User: The surface in question belongs to a phosphoglycerate mutase family protein from an unclassified Arenimonas: one exposed strand, the helix ends beside it and a nearby loop. A 63-residue minibinder covers it.
Target sequence: MNAGKCRNAAMLALLISGAVSAQSHTVFLVRHAEKATEPVSDPPLSAAGMQRADTLAHLLANAKPVAIYTSQYQRTQLTAKPLVDAVGIAITVVPIDKATATEYPQQLREQICAQAPDSNAVIIGHSNTIPAIATAWTGHSVRPIADDEYNRILMLKLKECIVVESLDLRY
Starting binder, the first baseline: MAKLYEVIRIPYEIDIKGKKIEVEFTVYSTDPNITPEEAIEENGDLEERLYIILEALEELLSR

Modelled complex:
């Protein structure tokens, strides 16, 4: 129990609920890897994209994610595949629906926060959805992902389902 | 939903095997009166989270 600081933080009710089991999740948000030029509709990964997916698996396997989220498009699922193979966790598809697109960040946060306490998750999305998720969760602008930018990881820490820290790095 | 305040935004540059990796670290809080030092101390596992990624990056860049 963090007696003095807890009272001074004016979060007594929240602190009491957190003192029993402070739930923390680190969430890795990444854009899908480079796509092929063919077919135009729902293309797979290019050769460079497949290599990037392997690199991403190497980078994230030690985080031991318990959940890996993708959209319905195969480029996000194919980007996840080497990580799936490395950690043995199946993909959870959370479809992007135009009618509910504004609810998409909330859907992901709810699923992540329902996982075991202190568990980690990976979200593989798109150049528009990854910054939108981070912006919706923090209430603050996140730098856009450029058309040719595939090497970026946003690493967000959720504490009691609220973002407390982010790291924005390139690999 | 509680309002989040951006308490700290710090750019870092990490040198791994001669390659410079740019990282930006941001801290948020719902407490408008929290100091930067208090916010960092409450989340004092930044190095552990970086370590997960940095160890893997070091292996990739060691070639």
């Amino acid at each position: 129990m963090n007696a003095g600081k807890c009272r001074n933080a004016a979060m007594l009710a929240l602190l009491i609920s957190g003192a029993v089991s402070a739930q923390s999740h680190t969430v890795f948000l990444v854009r899908h890897a480079e796509k092929a030029t063919e077919p135009v509709s729902d293309p797979p990964l290019s050769a460079a994209g497949m290599q990037r997916a392997d690199t991403l698996a190497h980078l994230l396997a030690n985080a031991k994610p318990v959940a890996i989220y993708t959209s319905q498009y195969q480029r996000t699922q194919l980007t996840a595949k080497p990580l799936v193979d490395a950690v043995g966790i199946a993909i959870t598809v959370v479809p992007i629906d135009k009618a509910t697109a504004t609810e998409y960040p909330q859907q992901l946060r709810e699923q992540i926060c329902a996982q075991a306490p202190d568990s980690n998750a990976v979200i593989i999305g798109h150049s528009n959805t990854i910054p939108a998720i981070a912006t919706a969760w923090t209430g603050h602008s996140v730098r856009p992902i450029a058309d040719d930018e595939y090497n970026r990881i946003l690493m967000l820490k959720l504490k009691e389902c609220i973002v407390v820290e982010s790291l924005d790095l390139r690999y | 939903m509680a309002k989040l305040y951006e308490v700290i935004r710090i750019p870092y540059e990490i040198d791994i095997k001669g390659k410079k990796i740019e990282v930006e670290f941001t801290v948020y809080s719902t407490d408008p009166n929290i100091t930067p030092e208090e916010a960092i101390e409450e989340n004092g596992d930044l190095e552990e989270r970086l370590y997960i990624i940095l160890e893997a990056l070091e292996e990739l860049l060691s070639r």
What holds the two together?

Advisor: No binder here has been made or tested; the structures and the effects on binding are all computed. In the model, strand 2 of the binder pairs backbone to backbone with the target strand running from V163 to R170, through binder residues E24, T26 and Y28. Helix 2 of the binder lies across target residues T26, F28, M155, K157, E165 and L167, and its far end reaches T55, H58 and L59. The binder's L4 sits by target T138, H140 and I162.

User: Take E to L at position 22, E to D at 24 and E to Q at 42. E22 sits loosely near target D168, L169 and R170, E24 pairs with D168 through its backbone, and E42 does the same with K159. How does this trio change affinity for the target?

Advisor: It probably leaves it unchanged, so the baseline stays. L22 gains a backbone hydrogen bond to target R170, while D24 and Q42 keep the backbone bonds of their predecessors. Such bonds depend little on the side chain, which may be why so little shifts.

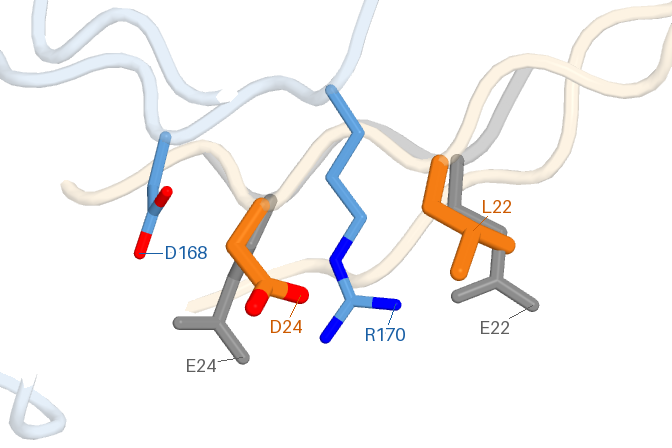
E to D at position 24 and E to L at 22, near target D168 and R170; old side chains are gray, new ones orange and target residues blue. Only one of the repeated predictions is pictured each time, with dashes for its possible hydrogen bonds; the description keeps to bonds found in a majority of the models.

User: Next, E to H at position 24, T to R at 26 and Y to L at 28, all on strand 2. E24 and T26 make backbone bonds to target D168 and S166. Y28 makes one to V164 and rests its ring on T138, H140, V163 and V164. If these were the only differences from the baseline, would binding remain the same?

Advisor: No, it would decrease, and by a large margin in the prediction. The baseline stays. The model cannot place this variant reliably, so there are no new contacts to read. One plausible factor is that leucine is smaller than tyrosine and fills less of the space at 28, but the three substitutions can't be separated.

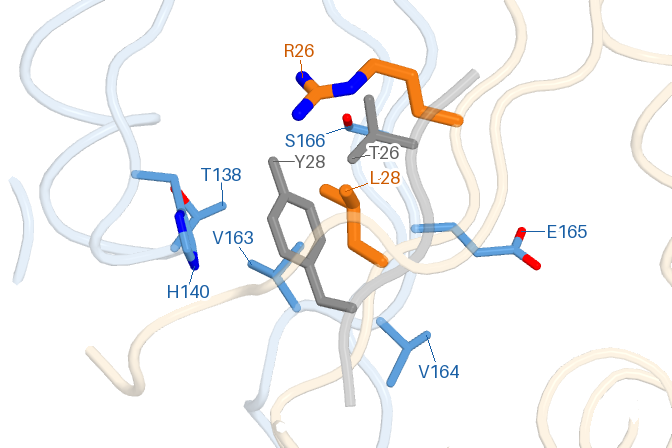
Y to L at position 28 and T to R at 26, laid onto the earlier design's pose, near target T138, H140, V163, V164, E165 and S166.

User: What about L to Y at position 4, Y to M at 28, T to I at 30 and D to W at 45? L4 touches target T138 and I162 and bonds to H140 through its backbone; T30 also touches I162. D45, on helix 2, forms a salt bridge with K157. If I introduce all four, does binding go down?

Advisor: Yes, the prediction is a steep drop, and the baseline stays. Again no dependable pose emerges. Tryptophan has no negative charge to offer target K157, which may contribute, though Y28 and L4 change at the same time.

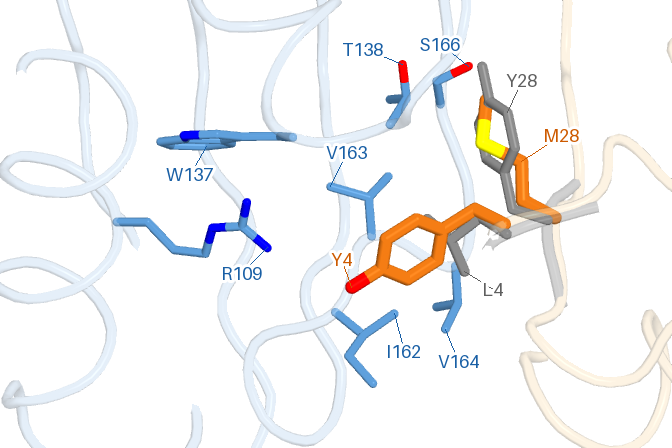
Y to M at position 28 and L to Y at 4, near target R109, W137, T138, I162, V163, V164 and S166.

User: Now Y to I at position 28, E to L at 42, E to K at 55 and E to F at 59. Y28 and E42 have the contacts already described, E55 only grazes target N62, and E59 hydrogen-bonds to H58. Where does this design land relative to the baseline?

Advisor: Far below it, by prediction, so nothing is carried forward. The binding pose is unreliable here too. Isoleucine lacks the aromatic ring of Y28, a possible cause, but the design doesn't isolate it.

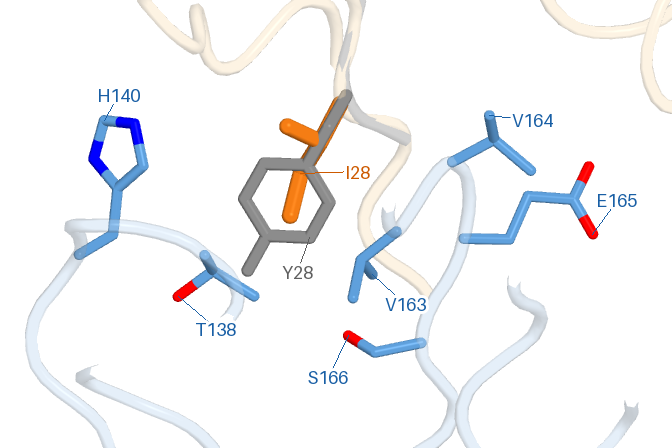
Y to I at position 28, laid onto the earlier design's pose, near target T138, H140, V163, V164, E165 and S166.

User: Consider E to R at position 6, R to P at 9 and Y to H at 28. E6 and R9, on strand 1, come only loosely near target H140 and S141, while Y28 is the well-packed ring. How does this change affinity?

Advisor: It probably lowers it a great deal; the baseline is unchanged. No trustworthy contacts can be listed. Proline cannot donate a backbone hydrogen bond and often disrupts strands, so position 9 is a suspect alongside the smaller, more polar ring at 28.

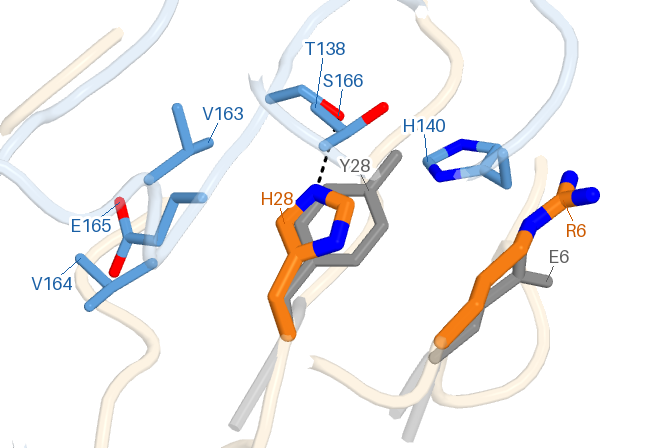
Y to H at position 28 and E to R at 6, near target T138, H140, V163, V164, E165 and S166.

User: On helix 2, try D to L at position 45, R to V at 49, E to L at 59 and L to A at 60. D45 is bridged to target K157, R49 to E165; E59 bonds to H58, and L60 packs against T55 and L59. Would binding remain the same?

Advisor: No, it would decrease, according to the prediction, and the baseline stays. L45 now leans on target E165 and S166, V49 on M155 and L167, and L59 on T55, while A60 reaches nothing. The binder's N43 gains hydrogen bonds, yet they don't seem to compensate. Losing the charge pairing with K157 is a likely part of the cost.

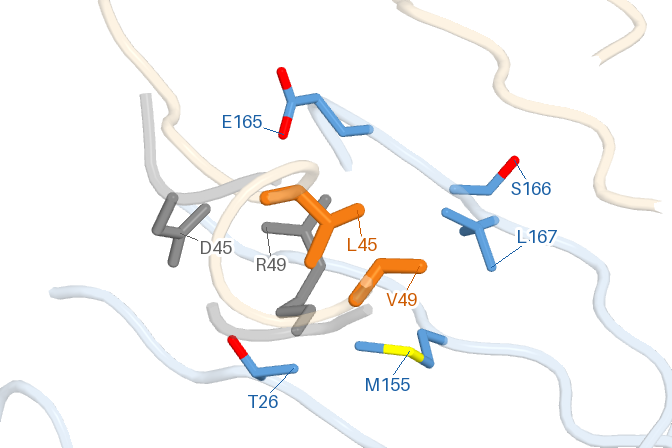
D to L at position 45 and R to V at 49, with the old binder laid onto the new pose, near target T26, M155, E165, S166 and L167.

User: Then V to I at position 27, L to Q at 57 and L to P at 60. V27 brushes target V164 and E165, L57 packs against L59 and Y171, and L60 against T55 and L59. Does binding go down?

Advisor: Yes, it is expected to drop, and the baseline holds. I27 behaves like V27, but Q57 loses target Y171 and P60 loses all its contact. Proline fits poorly inside a helix, a reasonable suspect, though Q57 may matter as well.

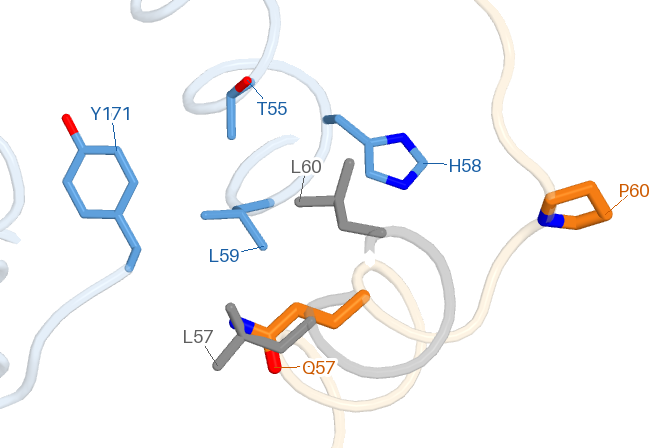
L to Q at position 57 and L to P at 60, near target T55, H58, L59 and Y171.

User: Here is another set: F to P at position 25, E to L at 38, E to D at 42 and L to V at 60. F25 packs against target E165 and L167, E38 touches nothing, E42 bonds to K159 through its backbone, and L60 meets T55 and L59. Where does it land?

Advisor: Below the baseline, the model predicts, so the baseline stays. P25 keeps target L167 but loses E165; D42 and V60 keep their predecessors' contacts, and L38 still touches nothing. Proline within a strand is the likeliest problem, but only as an inference.

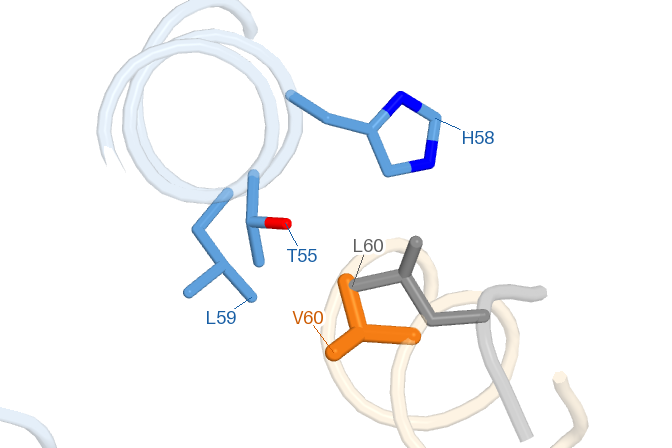
L to V at position 60, near target T55, H58 and L59.

User: Now E to L at position 6, D to E at 45 and L to F at 60. E6 barely reaches target H140, D45 is bridged to K157, and L60 packs against T55 and L59. How does this trio change affinity?

Advisor: It probably raises it, and all three substitutions enter the new baseline. L6 now packs against target H140, E45 keeps the salt bridge to K157, and F60 covers T55 and H58. Elsewhere, K19 and I21 of the binder reach Y171. A greasy side chain at 6 may suit the face of H140 better than a charged one, but the gain can't be assigned to one change.

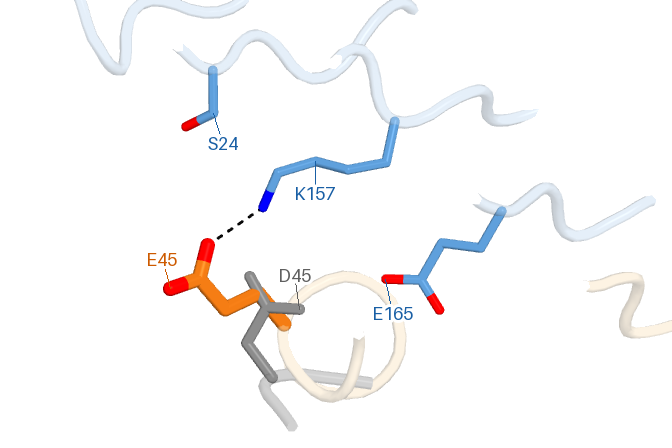
D to E at position 45, near target S24, K157 and E165.

User: From there, R to P at position 9, E to D at 22, E to Q at 42 and L to H at 46. R9 skims target S141, E22 now forms a salt bridge with R170, and E42 bonds to K159. L46 is buried against M155, K157, E165, S166 and L167. Would binding remain the same?

Advisor: No, it would decrease sharply, by prediction; the baseline stays. The variant has no reliable pose. Histidine is more polar than leucine and suits a largely greasy spot less well, but P9 could be equally to blame.

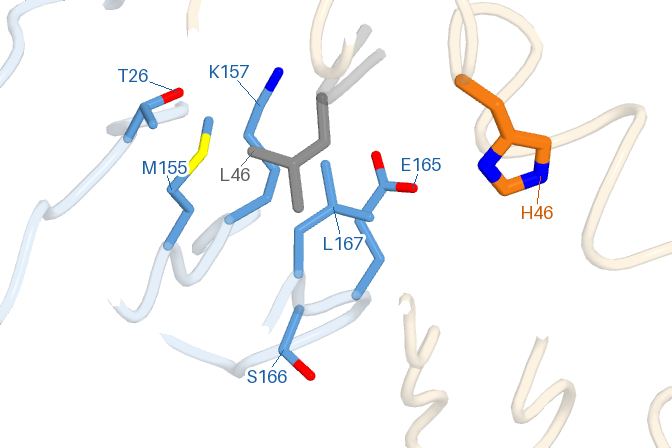
L to H at position 46, laid onto the earlier design's pose, near target T26, M155, K157, E165, S166 and L167.

User: And L to I at position 4, K to I at 20 and Y to F at 28? L4 has its backbone bond to target H140 plus contact with T138 and I162, K20 grazes R170, and Y28 packs as before. Does binding go down?

Advisor: Yes, a large drop is predicted, and the baseline stays. F28 keeps every contact of Y28 and adds target E165. I4 loses the bond to H140, I20 touches nothing, and K19 and I21 let go of Y171. The losses around F28 look more telling than F28 itself.

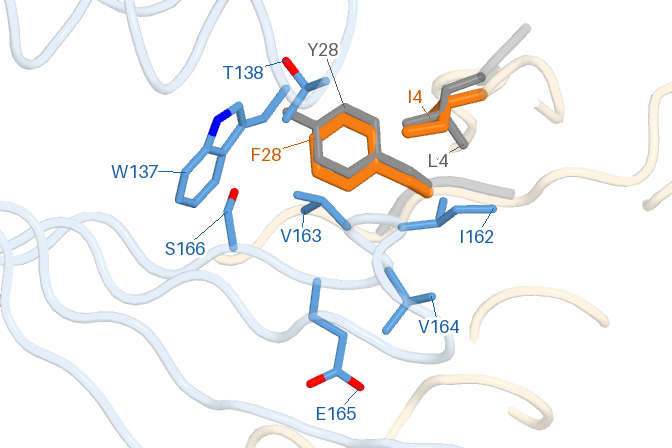
Y to F at position 28 and L to I at 4, near target W137, T138, I162, V163, V164, E165 and S166.

User: Let's look at K to W at position 19, I to V at 52 and F to T at 60. K19 packs against target Y171, I52 against N62, and F60 against T55 and H58. Where does this design land?

Advisor: On par with the baseline, by prediction, so the baseline is kept. W19 loses target Y171, and V52 and T60 only graze their old partners. Meanwhile E45, L46 and I53 of the binder each pick up a contact, which may balance the losses.

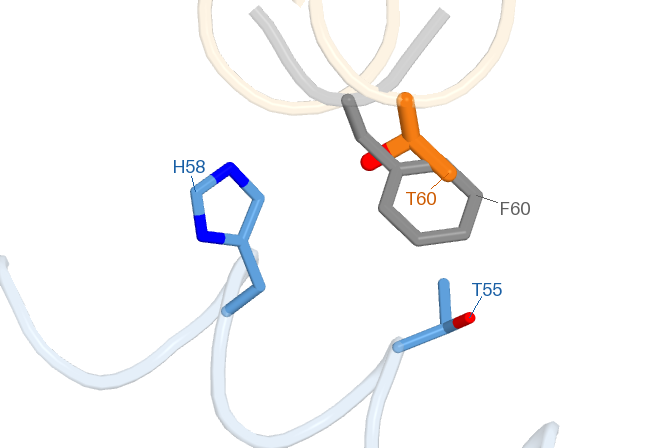
F to T at position 60, near target T55 and H58.

User: Larger side chains next: V to Y at position 23, L to W at 46 and L to Y at 50. V23 lightly touches target L167, D168 and L169, L46 is the buried leucine, and L50 packs against L167 and L169. How does affinity change?

Advisor: It is probably lowered, and the baseline stays. Y23 does pack against target L167 and L169, but W46 only skims K157 and E165, and Y50 loses L169. Tryptophan may be too bulky for the space that L46 fills.

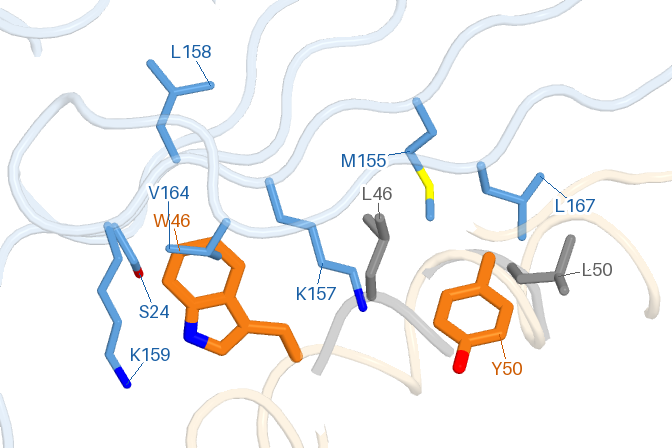
L to W at position 46 and L to Y at 50, near target S24, M155, K157, L158, K159, V164 and L167.

User: Suppose Y becomes Q at position 28, E becomes K at 45 and A becomes Q at 56. Y28 packs its ring as before, E45 is bridged to target K157, and A56 fits against H58 and L59. Would binding remain the same?

Advisor: No, it would decrease severely, the prediction says, and the baseline is unchanged. No pose can be trusted. K45 would put a positive charge near the positive K157, a likely penalty, though Q28 and Q56 arrive with it.

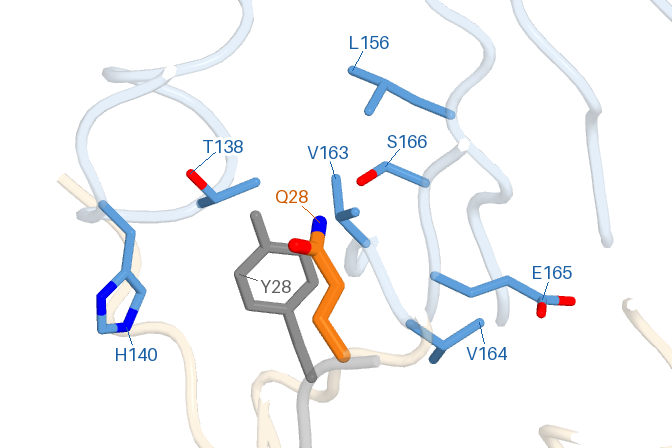
Y to Q at position 28, laid onto the earlier design's pose, near target T138, H140, L156, V163, V164, E165 and S166.

User: A gentler set: T to I at position 26, Y to F at 28 and L to M at 46. T26 pairs with target S166 through its backbone, and Y28 and L46 sit as described. Does binding go down?

Advisor: Yes, a drop is predicted, and the baseline stays. Yet I26 and F28 keep the contacts of the residues they replace, and M46 trades target S166 for L156. The contacts don't explain the loss.

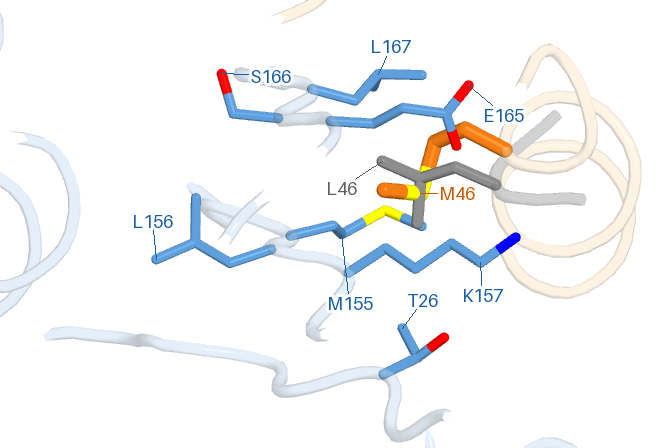
L to M at position 46, near target T26, M155, L156, K157, E165, S166 and L167.

User: Try E to D at position 45, R to H at 49 and E to K at 55. E45 has its bridge to target K157, R49 now packs only against T26, and E55 touches nothing. Where does it land?

Advisor: Above the baseline, by prediction, and all three become part of the new one. D45 keeps the salt bridge and also packs against target K157. H49 hydrogen-bonds to T26 and N120 and packs against T26 and F28; K55 still touches nothing. The polar, aromatic ring of histidine plausibly suits this mixed spot, though D45 may share the credit.

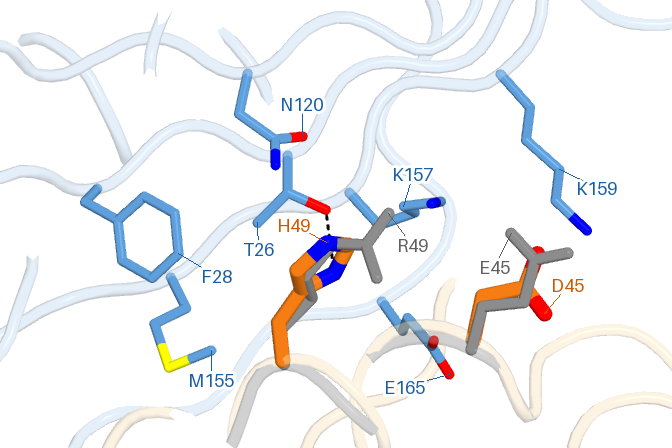
R to H at position 49 and E to D at 45, near target T26, F28, N120, M155, K157, K159 and E165.

User: With that baseline, L to R at position 6, T to S at 26, V to T at 27 and L to A at 50. L6 packs against target H140, T26 pairs with S166, V27 grazes V164 and E165, and L50 packs against L167. How does affinity change?

Advisor: It probably falls, so the baseline stays. R6 keeps target H140 and adds a hydrogen bond to the backbone of S141, and S26 and T27 match their predecessors. A50 gives up L167 for M155. Alanine's smaller greasy surface may explain part of the loss.

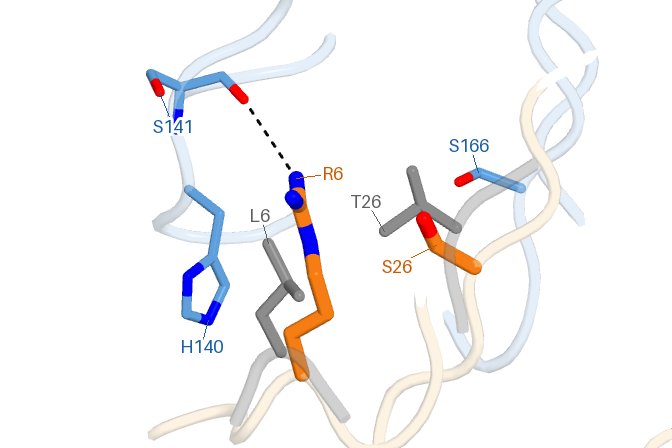
T to S at position 26 and L to R at 6, near target H140, S141 and S166.

User: How about L to F at position 4, E to M at 22 and E to Q at 59? L4 has its usual contacts, E22 pairs with and packs against target R170, and E59 only brushes H58. Would binding remain the same?

Advisor: No, it would decrease by a wide margin, as predicted, and the baseline stays. F4 keeps the backbone bond to target H140 and the contact with I162 but loses T138. M22 holds on to R170, Q59 touches nothing, and A56 and F60 pull away from H58. These losses seem too modest to account for the size of the fall.

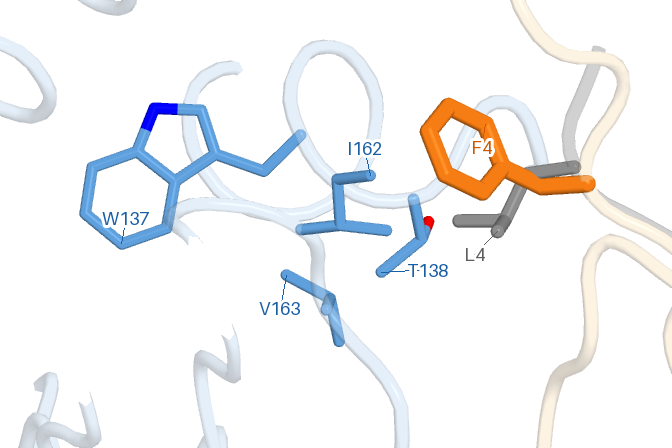
L to F at position 4, near target W137, T138, I162 and V163.

User: Finally for this round, Y to F at position 28, E to K at 38, N to H at 43 and F to L at 60. Y28 keeps its ring on target T138, H140, V163 and V164, E38 touches nothing, N43 packs against V164 and E165, and F60 against T55 and H58. Does binding go down?

Advisor: No, it is predicted to go up, and all four are carried forward. F28 repeats every contact of Y28, H43 keeps target E165, L60 keeps H58, and K38 remains clear of the target. Dropping a hydroxyl with no recorded partner from a mostly greasy pocket may help, but the credit is shared among four changes.

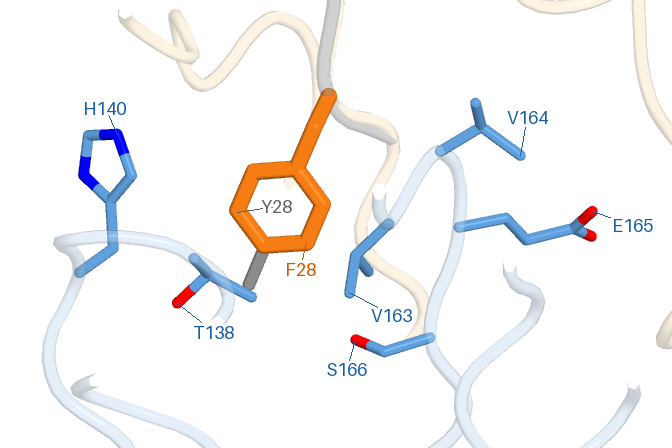
Y to F at position 28, near target T138, H140, V163, V164, E165 and S166.

User: Which design comes out best overall?

Advisor: This last baseline, predicted to bind far better than the start. It differs by L6, F28, K38, H43, H49 and K55; positions 45 and 60 are back to their original D and L.
Final binder sequence: MAKLYLVIRIPYEIDIKGKKIEVEFTVFSTDPNITPEKAIEEHGDLEEHLYIILKALEELLSR

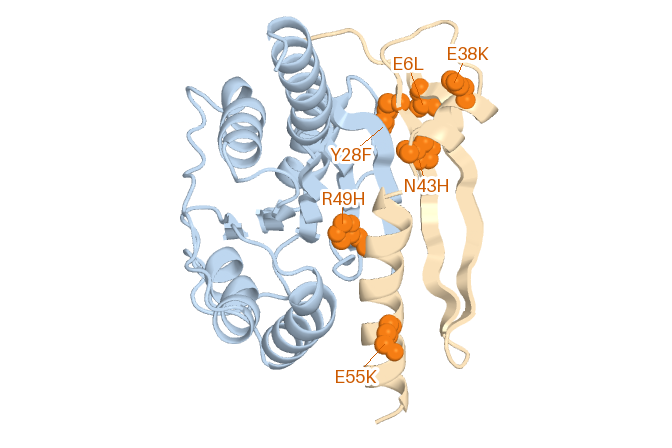
The whole final complex, with the target in pale blue, the binder in pale orange and the side chains that differ from the start as orange spheres.

User: So what does this target want from a binder?

Advisor: The predictions favor a strand that pairs with target V164, S166, D168 and R170 through binder positions 28, 26, 24 and 22. Position 28 wants a large aromatic side chain: F and Y both serve, while every design with L, M, I, H or Q there falls far behind. Leucine is the safest choice at 4, 46 and 50, since each replacement tried there came in a weaker design, always with company. Position 45 wants an acid, D or E, facing target K157. Histidine at 49 and leucine at 6 look favorable, though each arrived with other changes. Position 60 is more forgiving, with L, F and even T acceptable in some settings. What to avoid is proline in the strands or helix 2, a lost or reversed charge at 45, and polar or poorly fitting side chains in the greasy core around target M155 and L167. Because the substitutions came in groups, these are leanings to test, not rules.